Target, a MATH domain-containing protein from Eucalypteae: MDTLMKSTLCTFGAEVFVIQPAMMREESFTLIRYPTQNTFTFQIENWSKLGTDPLSKEFTFEGRQWKLLVYPKGDAAGKGKSLSVYLEVQHLNEKMKVYAEFNLRVLDQLKNNNKEKRFKRWLSAPRPREGAVDFMPLKDLEKSAKGFVKDDALVVDVQISVVSKL

Starting minibinder: MEEEKKKKRFTFDFVLPYKLDKAGRDFPDEIREDVDNVLIEILDKLDPDEQVRIHMRMRVDEDGRIRIYIKIDIYKRKKKEEEEE

The predicted pose of the binder on its target:
């Protein structure tokens, strides 16, 4: 019996295909919290001469390309009414997703009373950017006493406090 | 590339209440949203030197159902002079 059982087990073992559950998707990532160089500044010159086209500043952060995107006269529903400001991650394919927490700021260059809004978002190829179409009223930018525009320049920055890394 | 030892772990292991006909796609939106909510709760309570790692897996079980596994590890970042080993 033992010899026959060993022979039988070897034959079955050699011919038996191990059935494994199909793996459809696996994903691992780390959240990088409070990276030391996480603030990226865009100084926009010649503010009074700008048209409706968006402006952007590209930067590299945590191994990815990003864009700080500013519509000086508004985007979409904000056109003619509000400054629009967004953070955009570049070069995502359809399967890539990036989690980010960040603050967008327009600096008060006189009194340091900055306009700031915080965002938390999973970014993906169909939605690679996040921000505010109505970040602040254009009328506030036109008032020199408010200090946002100084020496015909606006200063916008983004501070990325959390980002996912594979 | 290994991080330091883990301190806390949360695991979620469950079967979807419906069948997906597009196996191999992204995790369902409600799973992403649940992870977001858990992350918000965890991140608000972490010490500044703590880091979070997430592992997510979606597979077809032996019963032919879609199974979701999520593991969230919270650990101290290994970094500097006075490290704890």
């Amino acid at each position: 019996m033992d010899t026959l059982m060993k022979s039988t087990l070897c034959t079955f073992g050699a011919e038996v295909f191990v059935i494994q559950p199909a793996m459809m998707r696996e994903e691992s990532f780390t959240l990088i919290r409070y990276p030391t160089q996480n603030t990226f500044t865009f100084q926009i010159e010649n503010w009074s001469k700008l048209g409706t086209d968006p402006l952007s500043k590209e930067f590299t952060f945590e191994g990815r390309q990003w864009k700080l995107l500013v519509y000086p006269k508004g985007d979409a529903a904000g056109k003619g009414k509000s400054l629009s400001v967004y953070l955009e991650v570049q070069h995502l394919n359809e399967k890539m997703k990036v989690y980010a927490e960040f603050n967008l700021r327009v600096l008060d260059q006189l009194k340091n009373n900055n306009k700031e809004k915080r965002f938390k978002r999973w970014l993906s190829a169909p939605r690679p950017r996040e921000g505010a179409v109505d970040f602040m009223p254009l009328k506030d930018l036109e008032k020199s006493a408010k200090g946002f525009v100084k020496d015909d320049a606006l200063v916008v920055d983004v501070q990325i406090s959390v980002v996912s890394k594979l | 590339m290994e991080e330091e030892k883990k301190k806390k772990r949360f695991t979620f292991d469950f079967v979807l209440p419906y069948k997906l006909d597009k196996a191999g796609r992204d995790f369902p939106d409600e799973i992403r949203e649940d992870v977001d909510n858990v992350l918000i709760e965890i991140l608000d309570k972490l010490d500044p030197d703590e880091q979070v790692r997430i592992h997510m897996r979606m597979r077809v079980d032996e019963d032919g159902r879609i199974r979701i596994y999520i593991k969230i590890d919270i650990y101290k970042r290994k970094k500097k002079e006075e490290e704890e080993e």

All complexes were modelled, so structures and binding outcomes alike were predictions rather than measurements.

## Mutant 1

R to K at binder position 53 was flagged as a possible loss of predicted affinity and was discarded. R53, in the binder's second strand, had hydrogen-bonded to target T30, whereas the mutant could not be placed reliably. Since lysine kept the charge, arginine's reach or guanidinium group probably mattered.

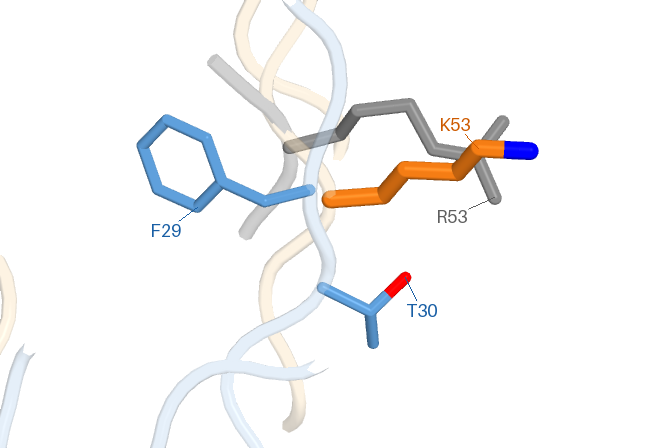
R to K at position 53 beside target F29 and T30, with the old side chain gray, the new one orange and target residues blue. These views use one predicted model apiece and draw its polar contacts as dashes; the text goes by what most predictions agree on, which may be fewer bonds.

## Mutant 2

Carrying R to E at position 32 and V to W at position 60, the binder was predicted to roughly match the best design so far, and neither mutation was kept. In the first helix, R32 had paired with target E27 near the like charges of target R25 and K97; E32 instead formed salt bridges with those two basic residues. W60, in the second strand, packed against target M23 and bonded to its backbone. However, the pose shifted and contacts with target L31 and R33 were lost, perhaps cancelling the gains.

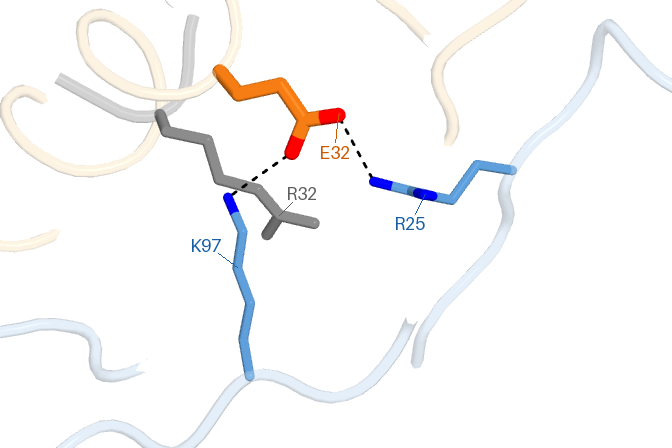
R to E at position 32 with target R25 and K97, the old binder superimposed on the new pose.

## Mutant 3

R to D at position 25, P to Y at 28, M to A at 58 and R to K at 77 together strengthened predicted binding and were carried forward. Binder loop residue D25 made a backbone hydrogen bond to target R25. Helix residue Y28 lay against target R25 and E27 and hydrogen-bonded to E27, where proline had made no lasting contact. Strand residue A58 kept its backbone pairing with target R25 without methionine's packing, and loop residue K77 only grazed target R33. The tyrosine contacts and the removal of a positive charge near target R25 plausibly helped, but neither was isolated.

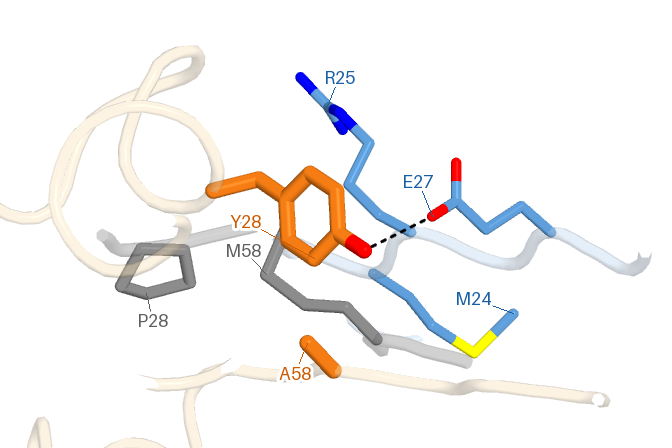
M to A at position 58 and P to Y at position 28, with target M24, R25 and E27.

## Mutant 4

F to I at position 27, R to F at 32, R to T at 53 and R to N at 57 were flagged for a large predicted affinity loss and rejected. In the binder's helix, F27 had covered target M23 to R25 and R32 had paired with target E27. In its strand, R53 had spanned target S28 to T30 and R57 had rested on target M24 and E26. No dependable pose remained, and the loss could not be assigned to one mutation.

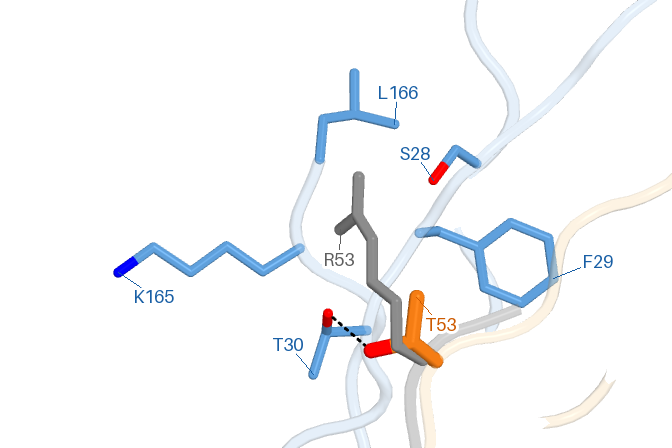
R to T at position 53, with target S28, F29 and T30.

## Mutant 5

With P to Q at position 48, the binder's modelled interaction was stronger than that of the best design so far, and the mutation was retained. Both residues contacted target Y34 from the loop after the helix. Although some contacts lapsed elsewhere, binder L43 and Q51 gained contacts with target R33, and binder R32 with target F29. Releasing proline's backbone constraint may have let the loop settle more favorably.

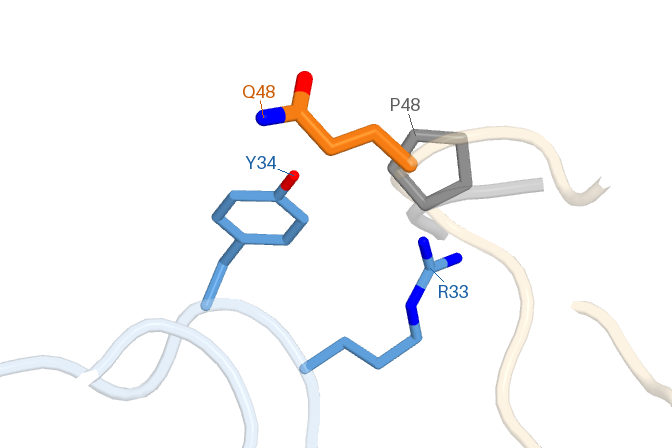
P to Q at position 48, with target R33 and Y34.

## Mutant 6

Y to F at position 28, I to V at 40, Q to P at 48 and V to L at 52 made predicted binding far weaker, left no credible pose and were dropped. They removed the hydroxyl available to target E27, shortened a helix side chain lying on target Y99 and W122, restored the less favorable proline, and enlarged a strand residue against target L31. Any of these could have contributed.

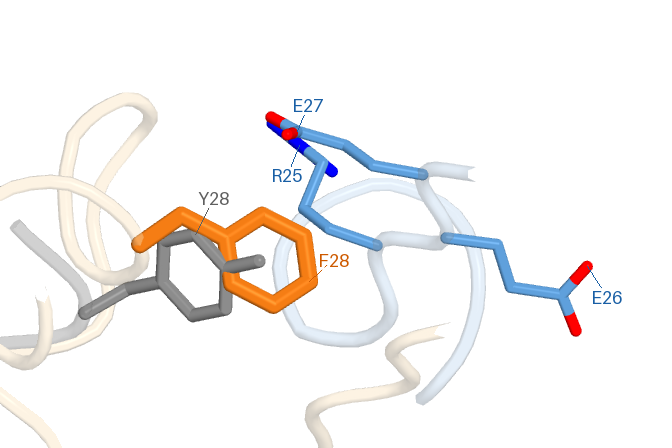
Y to F at position 28, with target R25, E26 and E27.

## Mutant 7

D to E at position 47 registered as a possible loss of computed affinity and was not kept. This loop position retained its backbone hydrogen bond to target R33, but binder L43 lost both its bond and its packing there. With charge unchanged, the extra methylene may have disturbed the fit around that arginine.

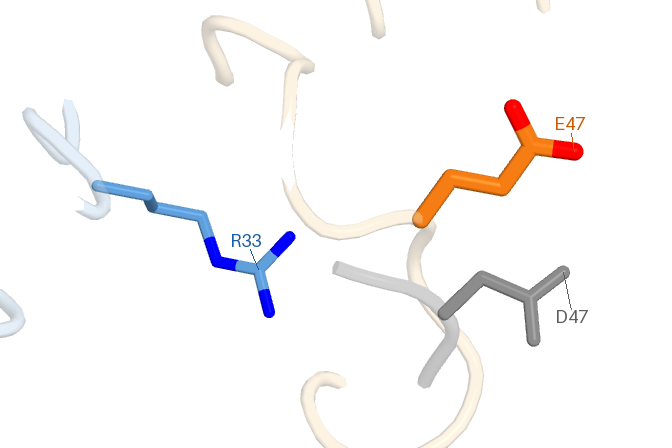
D to E at position 47, with target R33.

## Mutant 8

Carrying D to T at position 44, the binder was predicted to interact far more weakly than the best design so far, so aspartate stayed. Helix residue D44 had formed a salt bridge with target K120, despite lying near target E101. The mutant had no reliable placement, probably reflecting the lost charge pair and possibly the poor fit of branched threonine in a helix.

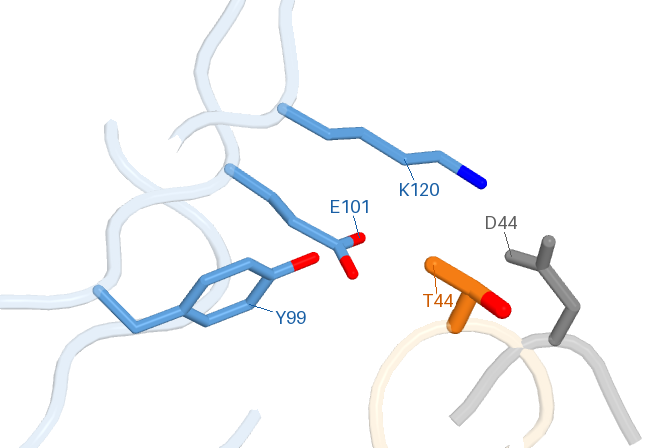
D to T at position 44 with target Y99, E101 and K120, the mutant superimposed on the earlier pose.

## Mutant 9

In the prediction, E to D at position 50 made binding far weaker, and it was rejected. Strand residue E50 had made a backbone hydrogen bond to target R33, while the mutant's pose was uncertain. Aspartate could in principle make the same bond, so the contacts did not explain the loss.

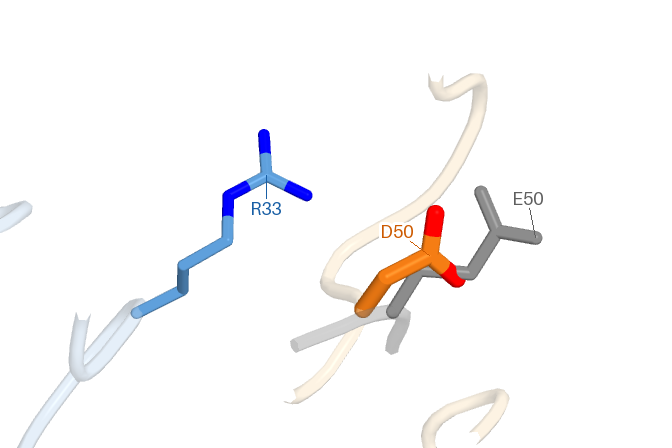
E to D at position 50 with target R33, the mutant superimposed on the earlier pose.

## Mutant 10

Y to R at position 28, R to K at 32, D to N at 44 and H to F at 55 were flagged for a large drop in predicted affinity and discarded. No convincing complex emerged. Judged from the earlier pose, binder R28 brought positive charge near target R25, K32 altered the partner of target E27, N44 lacked the charge to pair with target K120, and F55 could not reproduce histidine's hydrogen bonds to target E26 and S28. Their separate effects were unresolved.

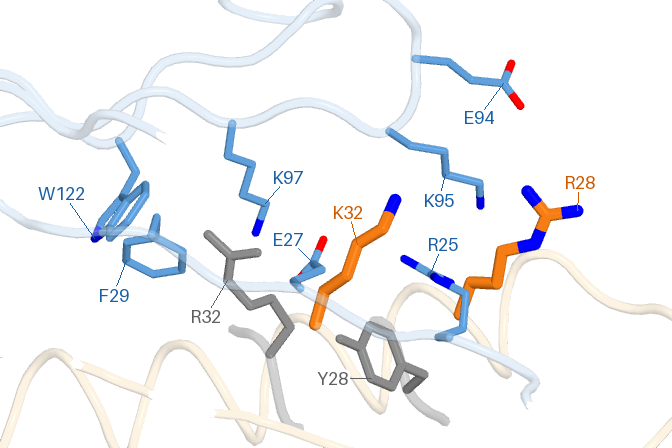
R to K at position 32 and Y to R at position 28 with target R25, E27 and K97, the mutant superimposed on the earlier pose.

## Mutant 11

With Q to D at position 51, the binder surpassed the best design so far in predicted strength, and the mutation was adopted. This strand position kept its hydrogen bond to the backbone of target R33 while its packing moved to target I32, and binder R53 gained packing against target S28 and T30. A short carboxylate may have suited the spot by accepting a backbone hydrogen bond near a positive side chain.

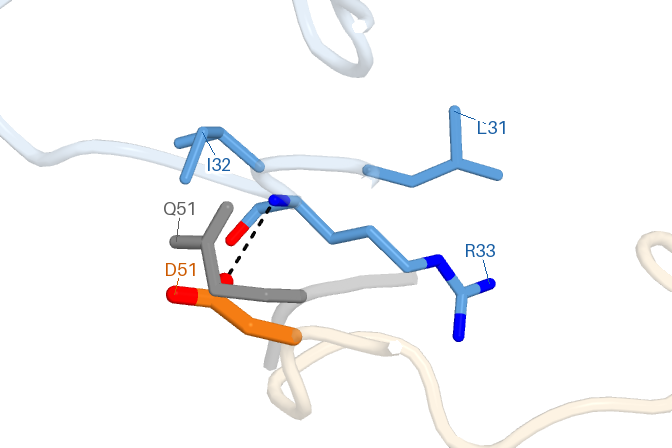
Q to D at position 51 with target L31, I32 and R33, the old binder superimposed on the new pose.

## Mutant 12

D to E at position 25, R to E at 53, M to R at 56 and V to I at 60 greatly weakened modelled binding and were dropped. Binder R56 gained a salt bridge with target E27, but the pose shifted. E25 lost the bond to target R25, E53 that to target T30, and I60 the backbone pairing with target M23. Binder F27 also left target M23 to R25. The new charge pairing apparently could not offset these losses.

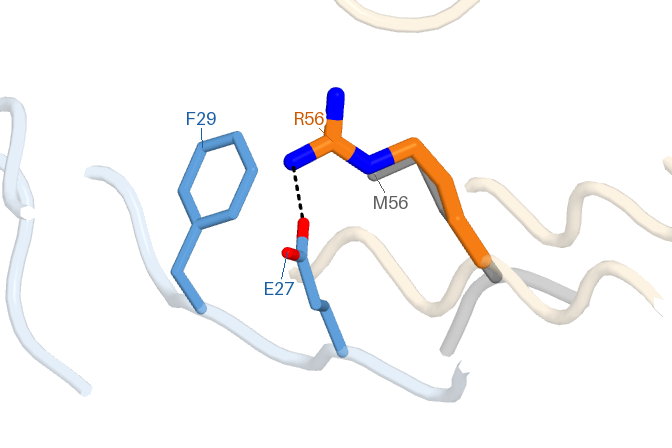
M to R at position 56 with target E27 and F29, the old binder superimposed on the new pose.

## Mutant 13

D to S at position 47 and D to L at position 61 were flagged as a possible gain in predicted affinity and carried forward. D47 had by then no persistent target contact, and S47 restored the backbone bond to target R33. Strand position 61 made no steady contact before or after. The helix gained contacts with target F29, L31 and W122, although binder V60 lost its pairing with target M23. A small loop residue may have fitted better, but an indirect effect of leucine remained possible.

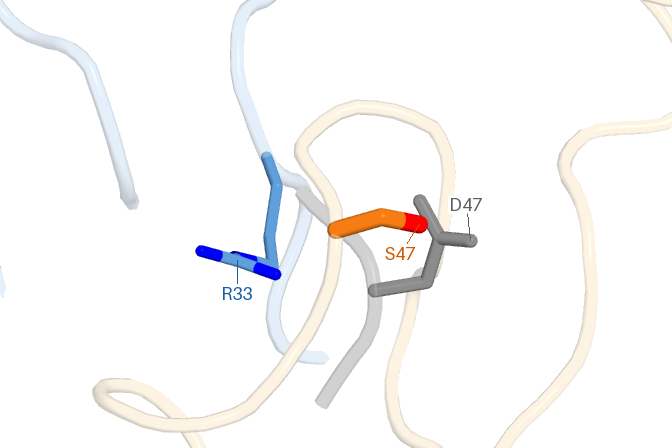
D to S at position 47, with target R33.

## Mutant 14

Carrying R to F at position 32, the binder had a weaker computed interaction than the best design so far, so arginine was kept. R32 had formed a salt bridge with target E27 and rested against target F29 and W122. F32 lay against target R25 to E27 instead, and binder D36 lost its bond to target W122. An aromatic ring seemed a poor substitute for a long cation between acidic and aromatic neighbors.

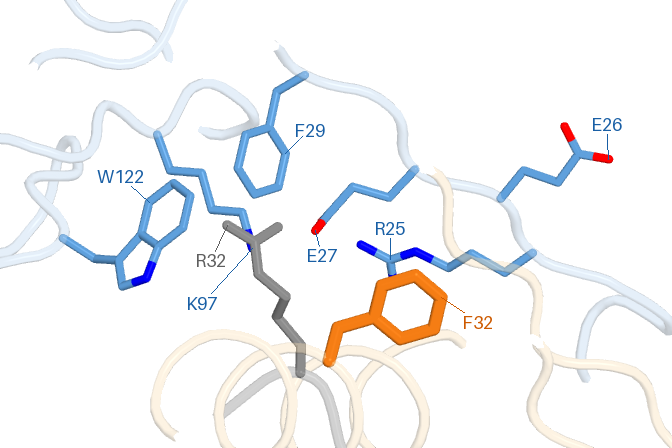
R to F at position 32, with target R25, E27, F29 and W122.

## Mutant 15

On this prediction, S to P at position 47 and V to I at position 60 made binding weaker, and neither was retained. P47 preserved the backbone bond to target R33, while position 60 moved from target P21 to pair with target R25. The pose shifted, and the helix lost contacts with target F29, L31 and W122. Either a stiffer loop or altered strand pairing could have been responsible.

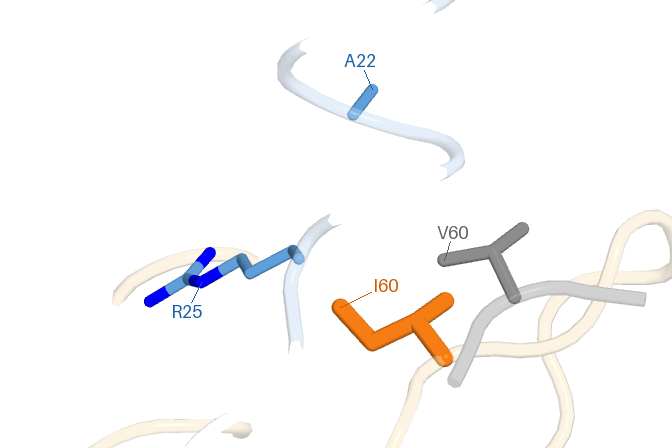
V to I at position 60 with target A22 and R25, the old binder superimposed on the new pose.

## Final design and target preferences

The best design overall was mutant 13, predicted to bind far better than the start: MEEEKKKKRFTFDFVLPYKLDKAGDDFYDEIREDVDNVLIEILDKLSQDEDVRIHMRARVLEDGRIRIYIKIDIYKKKKKEEEEE

Its accumulated mutations gave it D25, Y28, S47, Q48, D51, A58, L61 and K77.

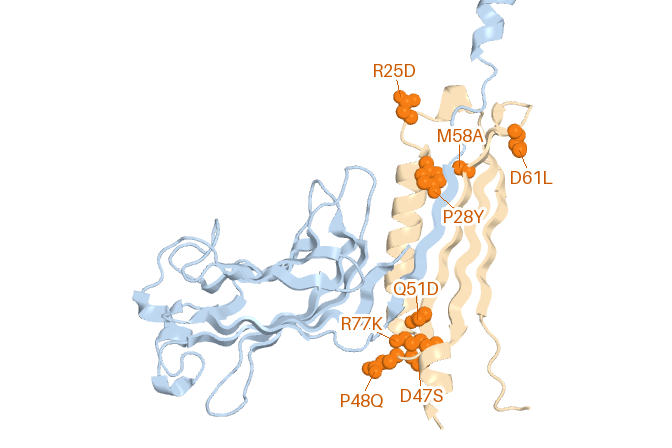
The final complex, with the target pale blue, the binder pale orange and side chains differing from the start as orange spheres.

The predictions favored a binder strand pairing through its backbone at positions 52, 54, 56 and 58 with target L31, F29, E27 and R25. Aliphatic binder residues L39, I40, L43, V52 and I54 covered target F29, L31 and Y99. Single mutations supported arginine at binder position 53 beside target T30, arginine at 32 beside target E27, and aspartate at 44 opposite target K120. Around target R33 and Y34, they supported glutamine at 48, glutamate at 50 and aspartate at 51. Tyrosine at 28 and serine at 47 were favored only alongside other mutations.

The predictions disfavored proline at binder position 48, phenylalanine at 32 and threonine at 44. Even charge-preserving mutations at 47, 50 and 53 lowered expected affinity, suggesting that this target required suitable side-chain length and shape as well as complementary charge.